Side-chain replacements in a nanobody against a heme-binding protein

The target is a heme-binding protein from Pseudomonadota, possibly a single domain of it: MELPTKKVLTLEAAKAAMAACEATANRNGWKVVIAIVDDGGHAILVQRLDGTQWSSIDTALGKARAAIAWKRPTRLLEEMVNTGRTSFLSVPGPFAFLQGAVPVETGGQVIGAIGVSGVKASDDEIVAIAGAAVIT

The starting nanobody, numbered sequentially along its chain, is: QLQLVESGGGLVQAGGSLRLSCTASGSTSDMGWFRQGPGKEREFVAVIFRLGDKTYYVDSVKGRFTISRDNAKNTLYLQMNSLKSEDTAVYYCAASRSEYRPLKYWGKGTRVTVSS

Here is the predicted structure of the unmutated complex.
């Protein structure tokens, strides 16, 4: 039996994505926490920009975990809850079903996620999109 | 496979306007614009999501730039008004083929130069 292989989101790649997230946030004056997790939802990097409220730490991580767990932008998960599937909130786990996180992929394979929290949810997602765009 | 071709760049004086186009070789889902200024890293400008045609912009372009799309022509647009010298950059079109996937497909860019 030959098992499939998978690509791994390395620290080096996560640093490149983090730099793009940070540059985007700084350019726009957004104070955020940026969390990058691997395909198991475990943190590779967490960066809290100075001035960001501490509640954003677990929120960014929770968004990132949700994005990798469902392999979807958390914008879509939040929309599902907001349009009536509130039973979704009962799913066990440390998830934040809030816009601001996106999957990271290479070669058609989702390998991790970026979650961002600290400003308006759409601006959080812009930062996450900018970081994810670095990984090809 | 998906090909993205930008056009509409050029030289424009400060305060002027320019409309960029990006034509895709097939159907797309989410689309966006990035730019890279001289000596700078590539930065996010705007995105339009397929679901609901929702749009987001970085603060520096909000109110001046408008992203839109024409699905019948597989074409993305960026209307740039009140241009400033800081808008000088190569503008890149980006797209996904699915709303669940990141923007992975990139054009080669179109140059915009804003003279003072």
């Amino acid at each position: 039996m030959e098992l499939p292989t998978k690509k791994v989101l390395t620290l080096e790649a996560a640093k490149a994505a983090m730099a793009a997230c940070e540059a985007t946030a700084n350019r726009n004056g957004w104070k955020v926490v940026i969390a990058i997790v691997d395909d198991g939802g475990h943190a590779i990097l967490v960066q809290r920009l100075d001035g960001t409220q501490w509640s954003s730490i677990d929120t960014a991580l929770g968004k990132a975990r949700a994005a990798i767990a469902w392999k979807r932008p958390t914008r879509l998960l939040e929309e599902m809850v907001n349009t009536g599937r509130t039973s979704f909130l009962s799913v066990p786990g440390p998830f934040a079903f809030l816009q601001g996180a996106v999957p990271v992929e290479t070669g058609g394979q989702v390998i991790g996620a970026i979650g961002v929290s600290g400003v308006k949810a759409s601006d959080d997602e812009i930062v996450a999109i900018a970081g994810a765009a670095v990984i090809t | 496979q998906l090909q993205l071709v930008e056009s509409g760049g050029g030289l424009v004086q400060a305060g002027g306007s320019l409309r960029l186009s990006c034509t895709a070789s097939g159907s797309t889902s989410d689309m966006g614009w990035f730019r890279q200024g001289p000596g700078k890293e590539r930065e996010f400008v705007a995105v339009i999501f397929r679901l609901g045609d929702k749009t987001y912009y970085v603060d520096s372009v909000k109110g001046r730039f408008t992203i839109s799309r024409d699905n019948a022509k597989n074409t993305l647009y960026l209307q740039m008004n009140s241009l400033k010298s800081e808008d000088t950059a190569v503008y890149y079109c980006a797209a996904s083929r699915s709303e669940y996937r990141p923007l992975k497909y990139w054009g080669k860019g179109t140059r915009v130069t804003v003279s003072s």

All structures and binding effects described here are computed, and none has been checked by experiment.

Trial 1 makes the replacement R101T in the binder's CDR3 loop. In the starting design, our first reference, R101 rests against the target's E105 and forms a salt bridge with it. The variant is expected to be a much weaker binder and is dropped. It has no reliable modeled position on the target, plausibly because threonine lacks both the reach and the charge to pair with E105.

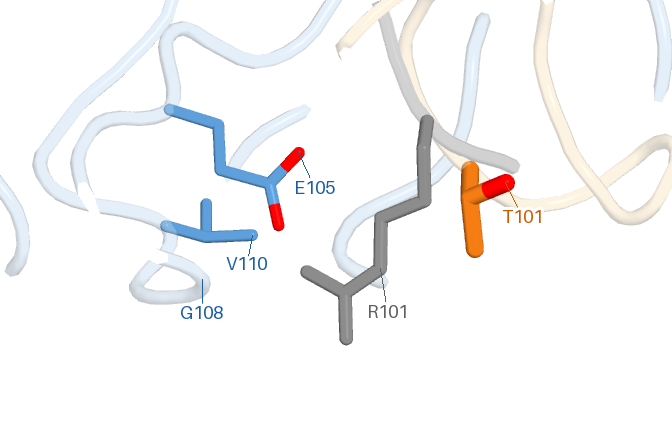
R101T, with the old side chain in gray, the new one in orange, and target residues E105, G108 and V110 in blue. Dashes in these pictures mark polar contacts in a single prediction; a bond that most other predictions lack is treated as absent in the text.

Trial 2 tries S29Y in CDR1, where the serine makes no consistent contact with the target. The result is expected to be a stronger binder, and it becomes the reference. The tyrosine finds no consistent contact either, although the binder's R101 now also lies against target V110. Any benefit may be indirect, since the contacts at position 29 do not explain it.

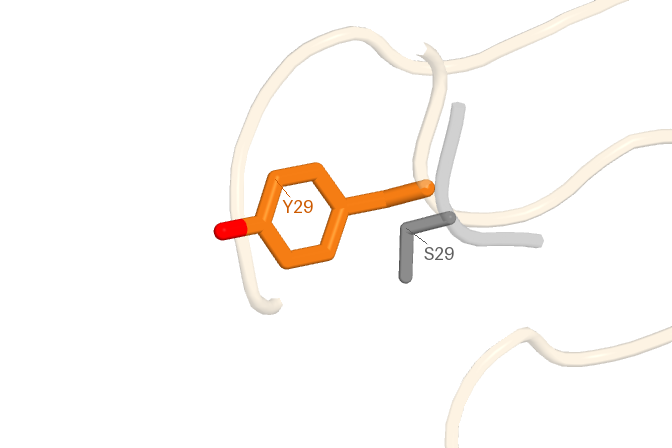
S29Y, with no target residue near enough to be drawn.

In trial 3, P102T replaces a CDR3 proline that sits against target E105. Predicted binding is about the same, so the proline stays. The threonine contacts target V102 instead, and binder F49 gains contact with target E125. Meanwhile, binder K104 trades its salt bridge with E105 for packing and a hydrogen bond to that residue's backbone. These gains and losses may roughly cancel.

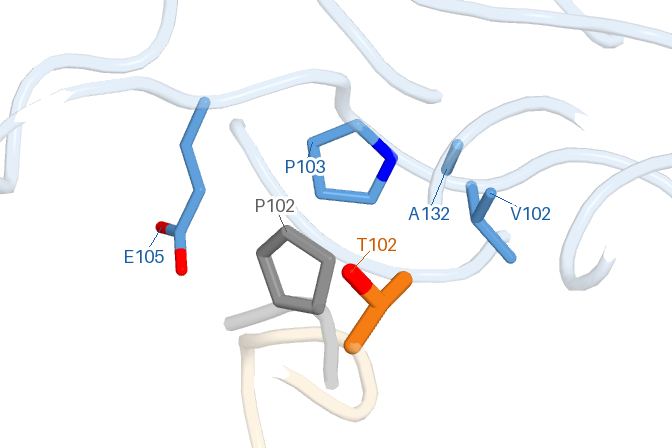
P102T beside target residues V102, P103, E105 and A132.

Trial 4 reverses a charge in CDR3 with E99R. The glutamate touches target L76 in the starting design but has no lasting contact in the reference. This variant is expected to be a stronger binder, so the reference now carries S29Y+E99R. The arginine lies against L76, probably using the hydrocarbon stretch of its long side chain. It forms no salt bridge, so a new charge pair is not an evident explanation.

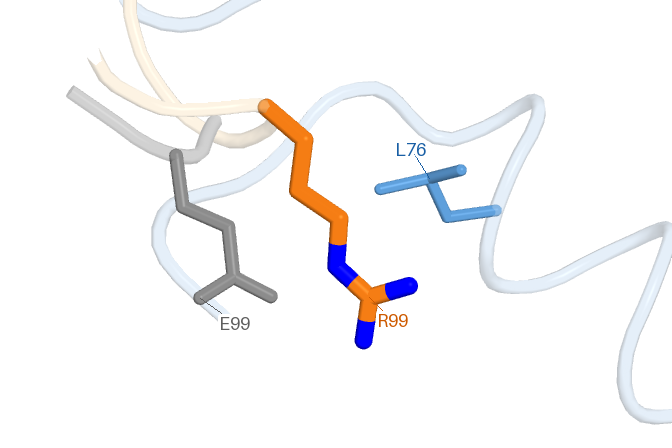
E99R and the target's L76.

Trial 5 tests R101Y. In the current reference, the arginine contacts target E105 and V110, pairs with the charge of E105 and hydrogen-bonds to the backbone of G108. A much weaker binder is expected, and the variant settles into no dependable binding arrangement. Since tyrosine fares as poorly as the small threonine in broad terms, bulk alone seems insufficient. The site likely rewards arginine's positive charge and far-reaching hydrogen-bond donors.

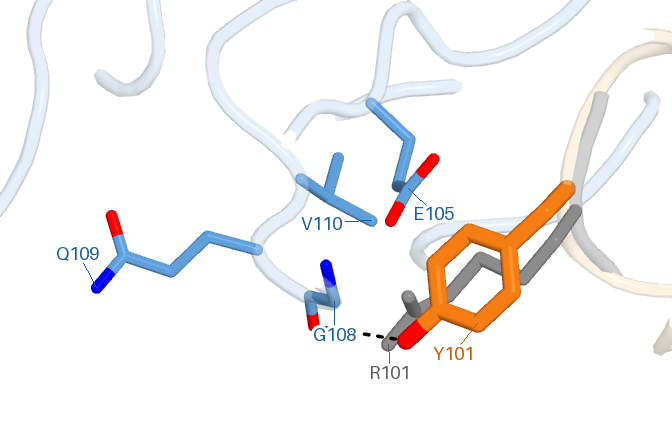
R101Y with target residues E105, G108, Q109 and V110.

Trial 6 moves to CDR2 with F49I, where the phenylalanine ring lies against target R75 and I129. The design is expected to be a far weaker binder. Isoleucine keeps the contact with R75 but loses I129. Both side chains are hydrophobic, so the difference is probably shape: the longer, flat ring spans a gap that the branched chain cannot.

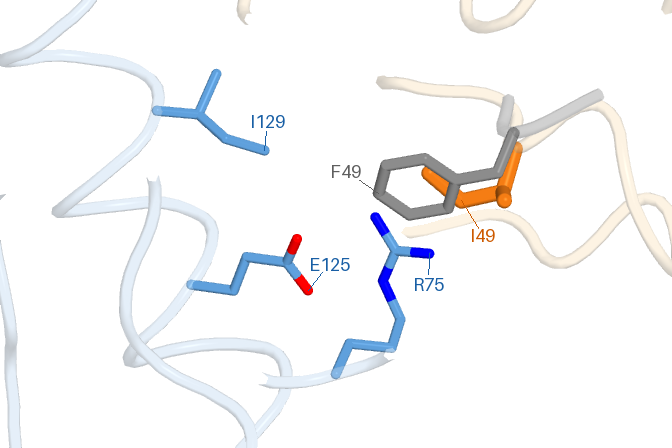
F49I near target residues R75, E125 and I129.

In trial 7, Y56R changes a residue at the far edge of CDR2. The tyrosine hydrogen-bonds to target Q99 and rests on S122 and I126. With arginine, the nanobody is expected to be a much weaker binder. Contact with S122 and I126 survives, but the bond to Q99 disappears, and binder D59 no longer packs against target W30. A rigid ring may position its hydrogen-bonding tip in a way that flexible arginine cannot copy.

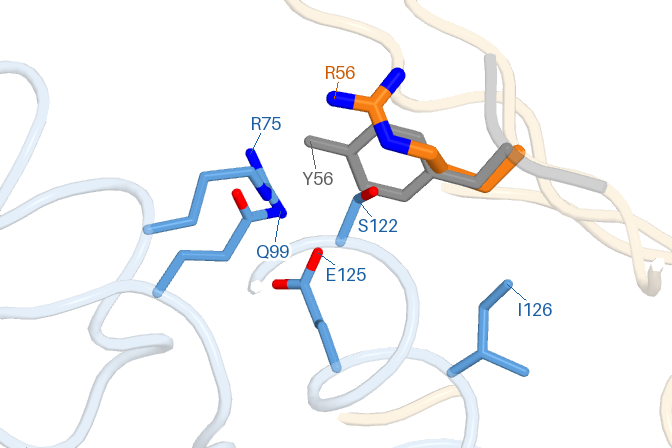
Y56R among target residues R75, Q99, S122, E125 and I126.

Trial 8 makes R97K early in CDR3, at an arginine with no persistent target contact. Expected binding is essentially unchanged, and the reference keeps R97. Lysine does not engage the target either, which fits a position that tolerates swapping one long, positive side chain for another.

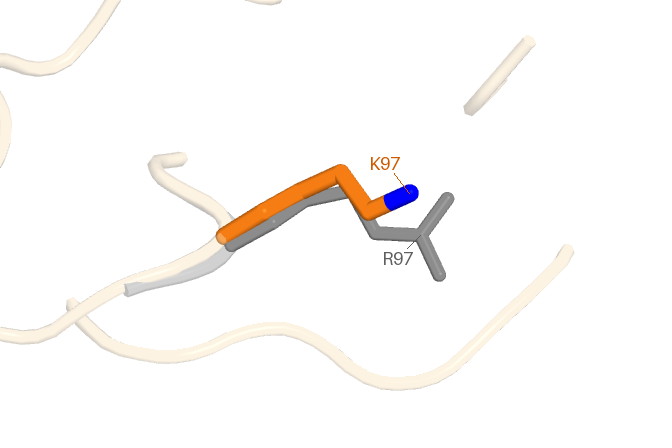
R97K, with no target residue close enough to show.

Trial 9 introduces L103F, at a CDR3 leucine that only grazes target I129 and A133. The prediction is a much weaker binder. No trustworthy placement on the target emerges, so the new contacts are unknown. One possibility is that leucine fits a confined space that supports the loop, where an aromatic ring has the wrong shape.

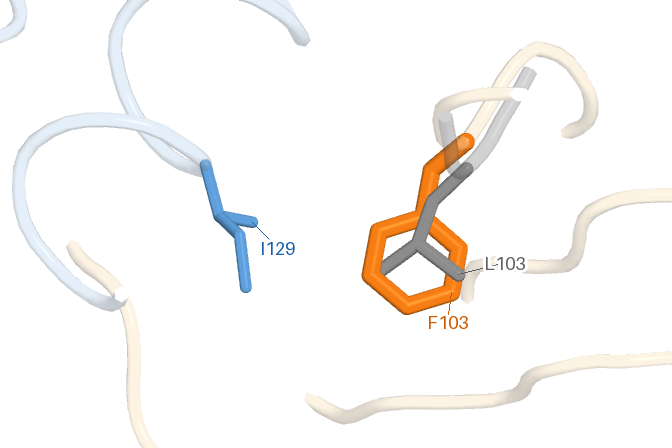
L103F next to the target's I129.

Trial 10 changes the neighboring residue with K104Q. In the reference, this lysine brushes target E105, T106 and G107. The variant is expected to be a weaker binder, though the drop is smaller than for L103F. Glutamine packs against E105 and hydrogen-bonds to the backbones of target E105 and I135, so the added contacts do not account for the result. Losing a positive charge near acidic E105 may outweigh them.

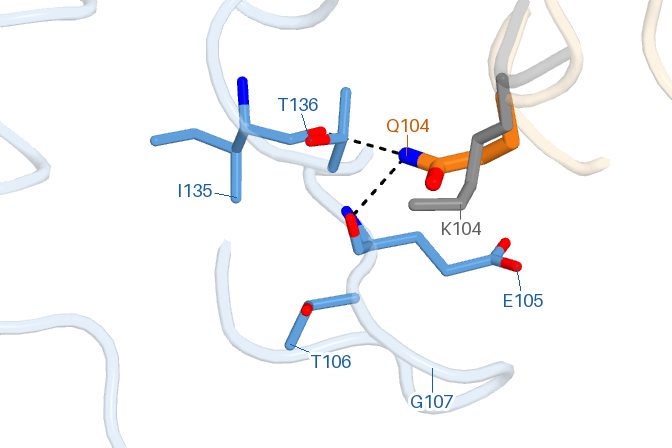
K104Q with target residues E105, T106, G107, I135 and T136.

Trial 11 applies R99P to the arginine that lies against target L76. The design is expected to bind about as well as the reference, which retains R99. Proline makes only glancing contact with target P73 and L76. That it keeps pace suggests the gain from E99R may owe as much to removing glutamate as to adding arginine. Alternatively, proline might make up for lost packing by stiffening the loop.

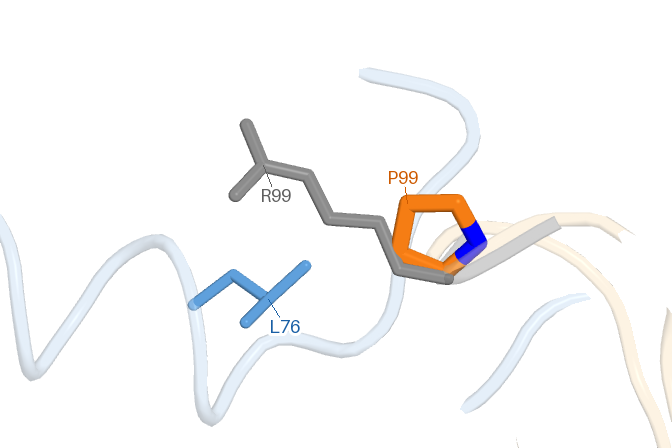
R99P beside the target's L76.

In trial 12, L103I exchanges the leucine that skims target I129 and A133 for its isomer. This is expected to give a far weaker binder. Isoleucine skims the same residues, but contacts shift elsewhere. Binder D30 gains a salt bridge with target R75 and binder F49 reaches target E125, while binder Y56 loses its hydrogen bond to target Q99 and binder D59 loses both its hydrogen bond and its packing with target W30. Together with L103F, this suggests that leucine's exact shape helps set how the whole nanobody sits.

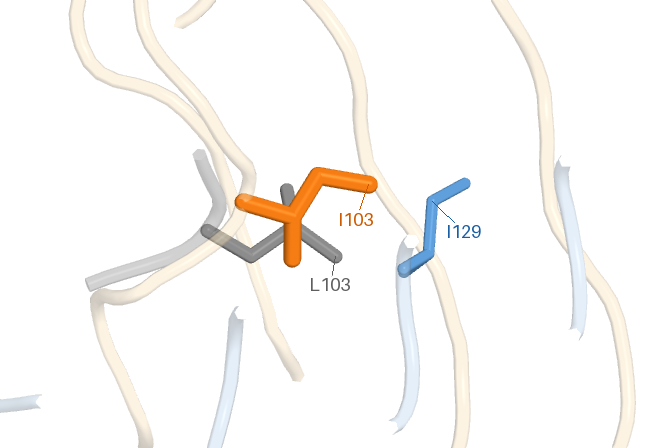
L103I and the target's I129.

Trial 13 tries V47Q in the strand leading into CDR2, where valine lightly touches target I129. The variant is expected to be a much weaker binder, and its position on the target is uncertain. A longer, polar side chain probably suits this spot poorly, since the hydrophobic side chain of I129 offers an amide no hydrogen-bond partner.

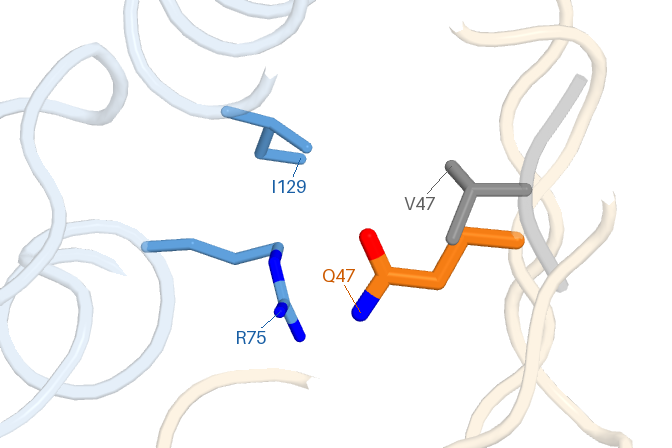
V47Q near target residues R75 and I129.

Trial 14 makes D30T in CDR1, at an aspartate in marginal contact with target R75. Here too a much weaker binder is expected, with no convincing model of the complex. The aspartate's negative charge may complement R75 even without a steady salt bridge, or the residue may help shape its loop. Its slight contact alone does not explain so large a change.

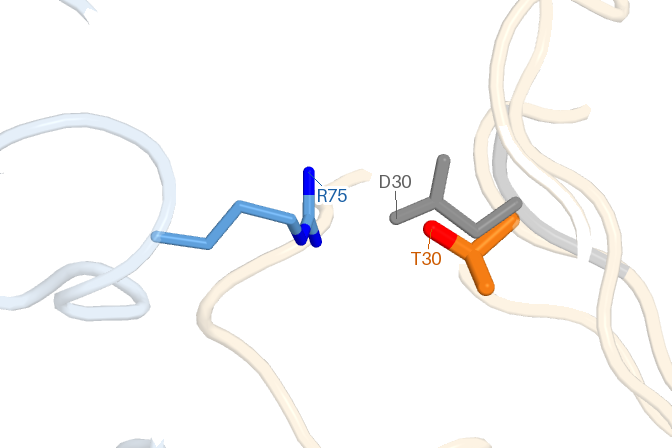
D30T overlaid on the reference's pose, with target residue R75.

In trial 15, Y100L replaces a CDR3 tyrosine that leans on target R72 and L76. The nanobody is expected to be a far weaker binder. Leucine still meets R72 but no longer reaches L76. As with F49I, a smaller aliphatic side chain seems unable to cover the surface that an aromatic ring does.

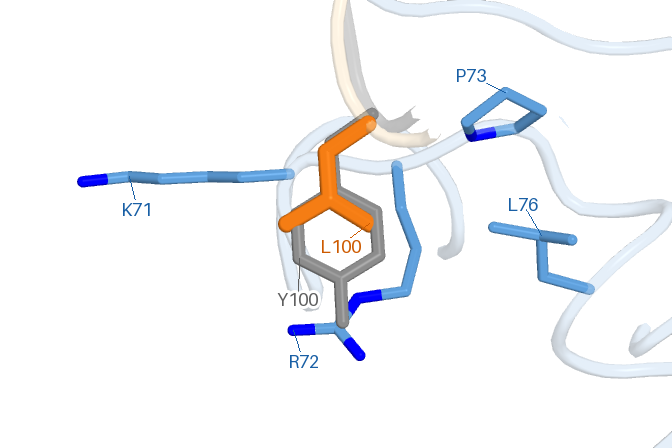
Y100L among target residues K71, R72, P73 and L76.

Trial 16 tests Y56D, at the tyrosine that bonds to target Q99 and lies over S122 and I126. The expected result is a much weaker binder, for which no reliable bound arrangement appears. Aspartate is probably too short to stand in for the ring, and it brings negative charge near target D123 and E125. Since positively charged arginine also fares poorly here, the loss of tyrosine's shape and hydrogen bond is the simpler shared explanation.

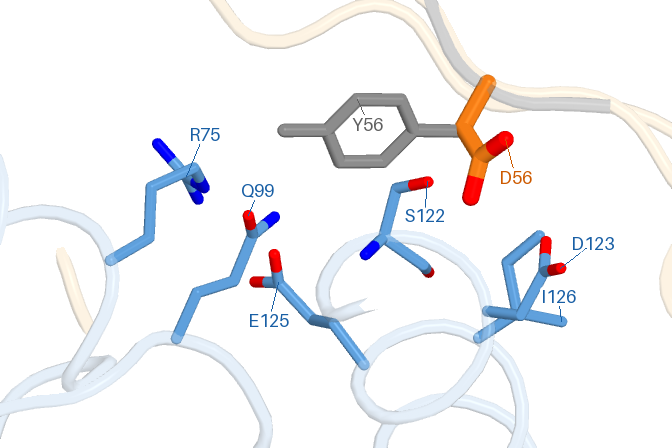
Y56D overlaid on the reference's pose, with target residues R75, Q99, S122, D123, E125 and I126.

The best design overall is S29Y+E99R. It is expected to be a much stronger binder than the starting nanobody, and its interface is modeled with confidence.

Its sequence is: QLQLVESGGGLVQAGGSLRLSCTASGSTYDMGWFRQGPGKEREFVAVIFRLGDKTYYVDSVKGRFTISRDNAKNTLYLQMNSLKSEDTAVYYCAASRSRYRPLKYWGKGTRVTVSS

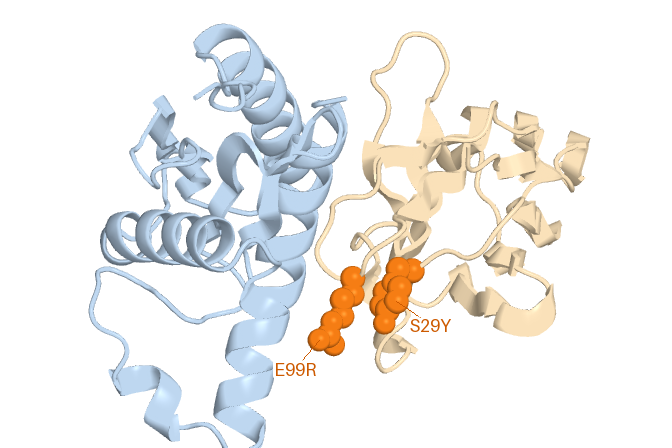
The final complex, with the target in pale blue, the binder in pale orange and the side chains of S29Y+E99R as orange spheres.

The predictions favor a binder that covers the target's helical surface with aromatic side chains. Binder F49 spans target R75 and I129, Y56 rests on S122 and I126 while bonding to Q99, and Y100 bridges R72 and L76. Every nonaromatic replacement tried at these positions is expected to weaken binding greatly. Binder F34, F44 and W106 add packing around target I126, I129 and A133, and binder E43, K54 and D59 make polar contacts with target R27, E79 and W30, respectively, though no trial tests those positions.

Charge appears to matter in specific places. The models favor arginine at binder position 101, facing target E105, along with lysine nearby at 104 and aspartate at 30, near target R75. They also prefer tyrosine to serine at 29, and arginine to glutamate at 99, where proline does about as well as arginine. Lysine at 97 and threonine at 102 are tolerated without clear gain.

The predictions argue against trimming the aromatic rings, removing the charges at 30, 101 and 104, or treating a light contact as a free position. Binder V47 and L103 hardly touch the target, yet the models favor keeping the small hydrophobic valine at the first and leucine, even over its isomer, at the second.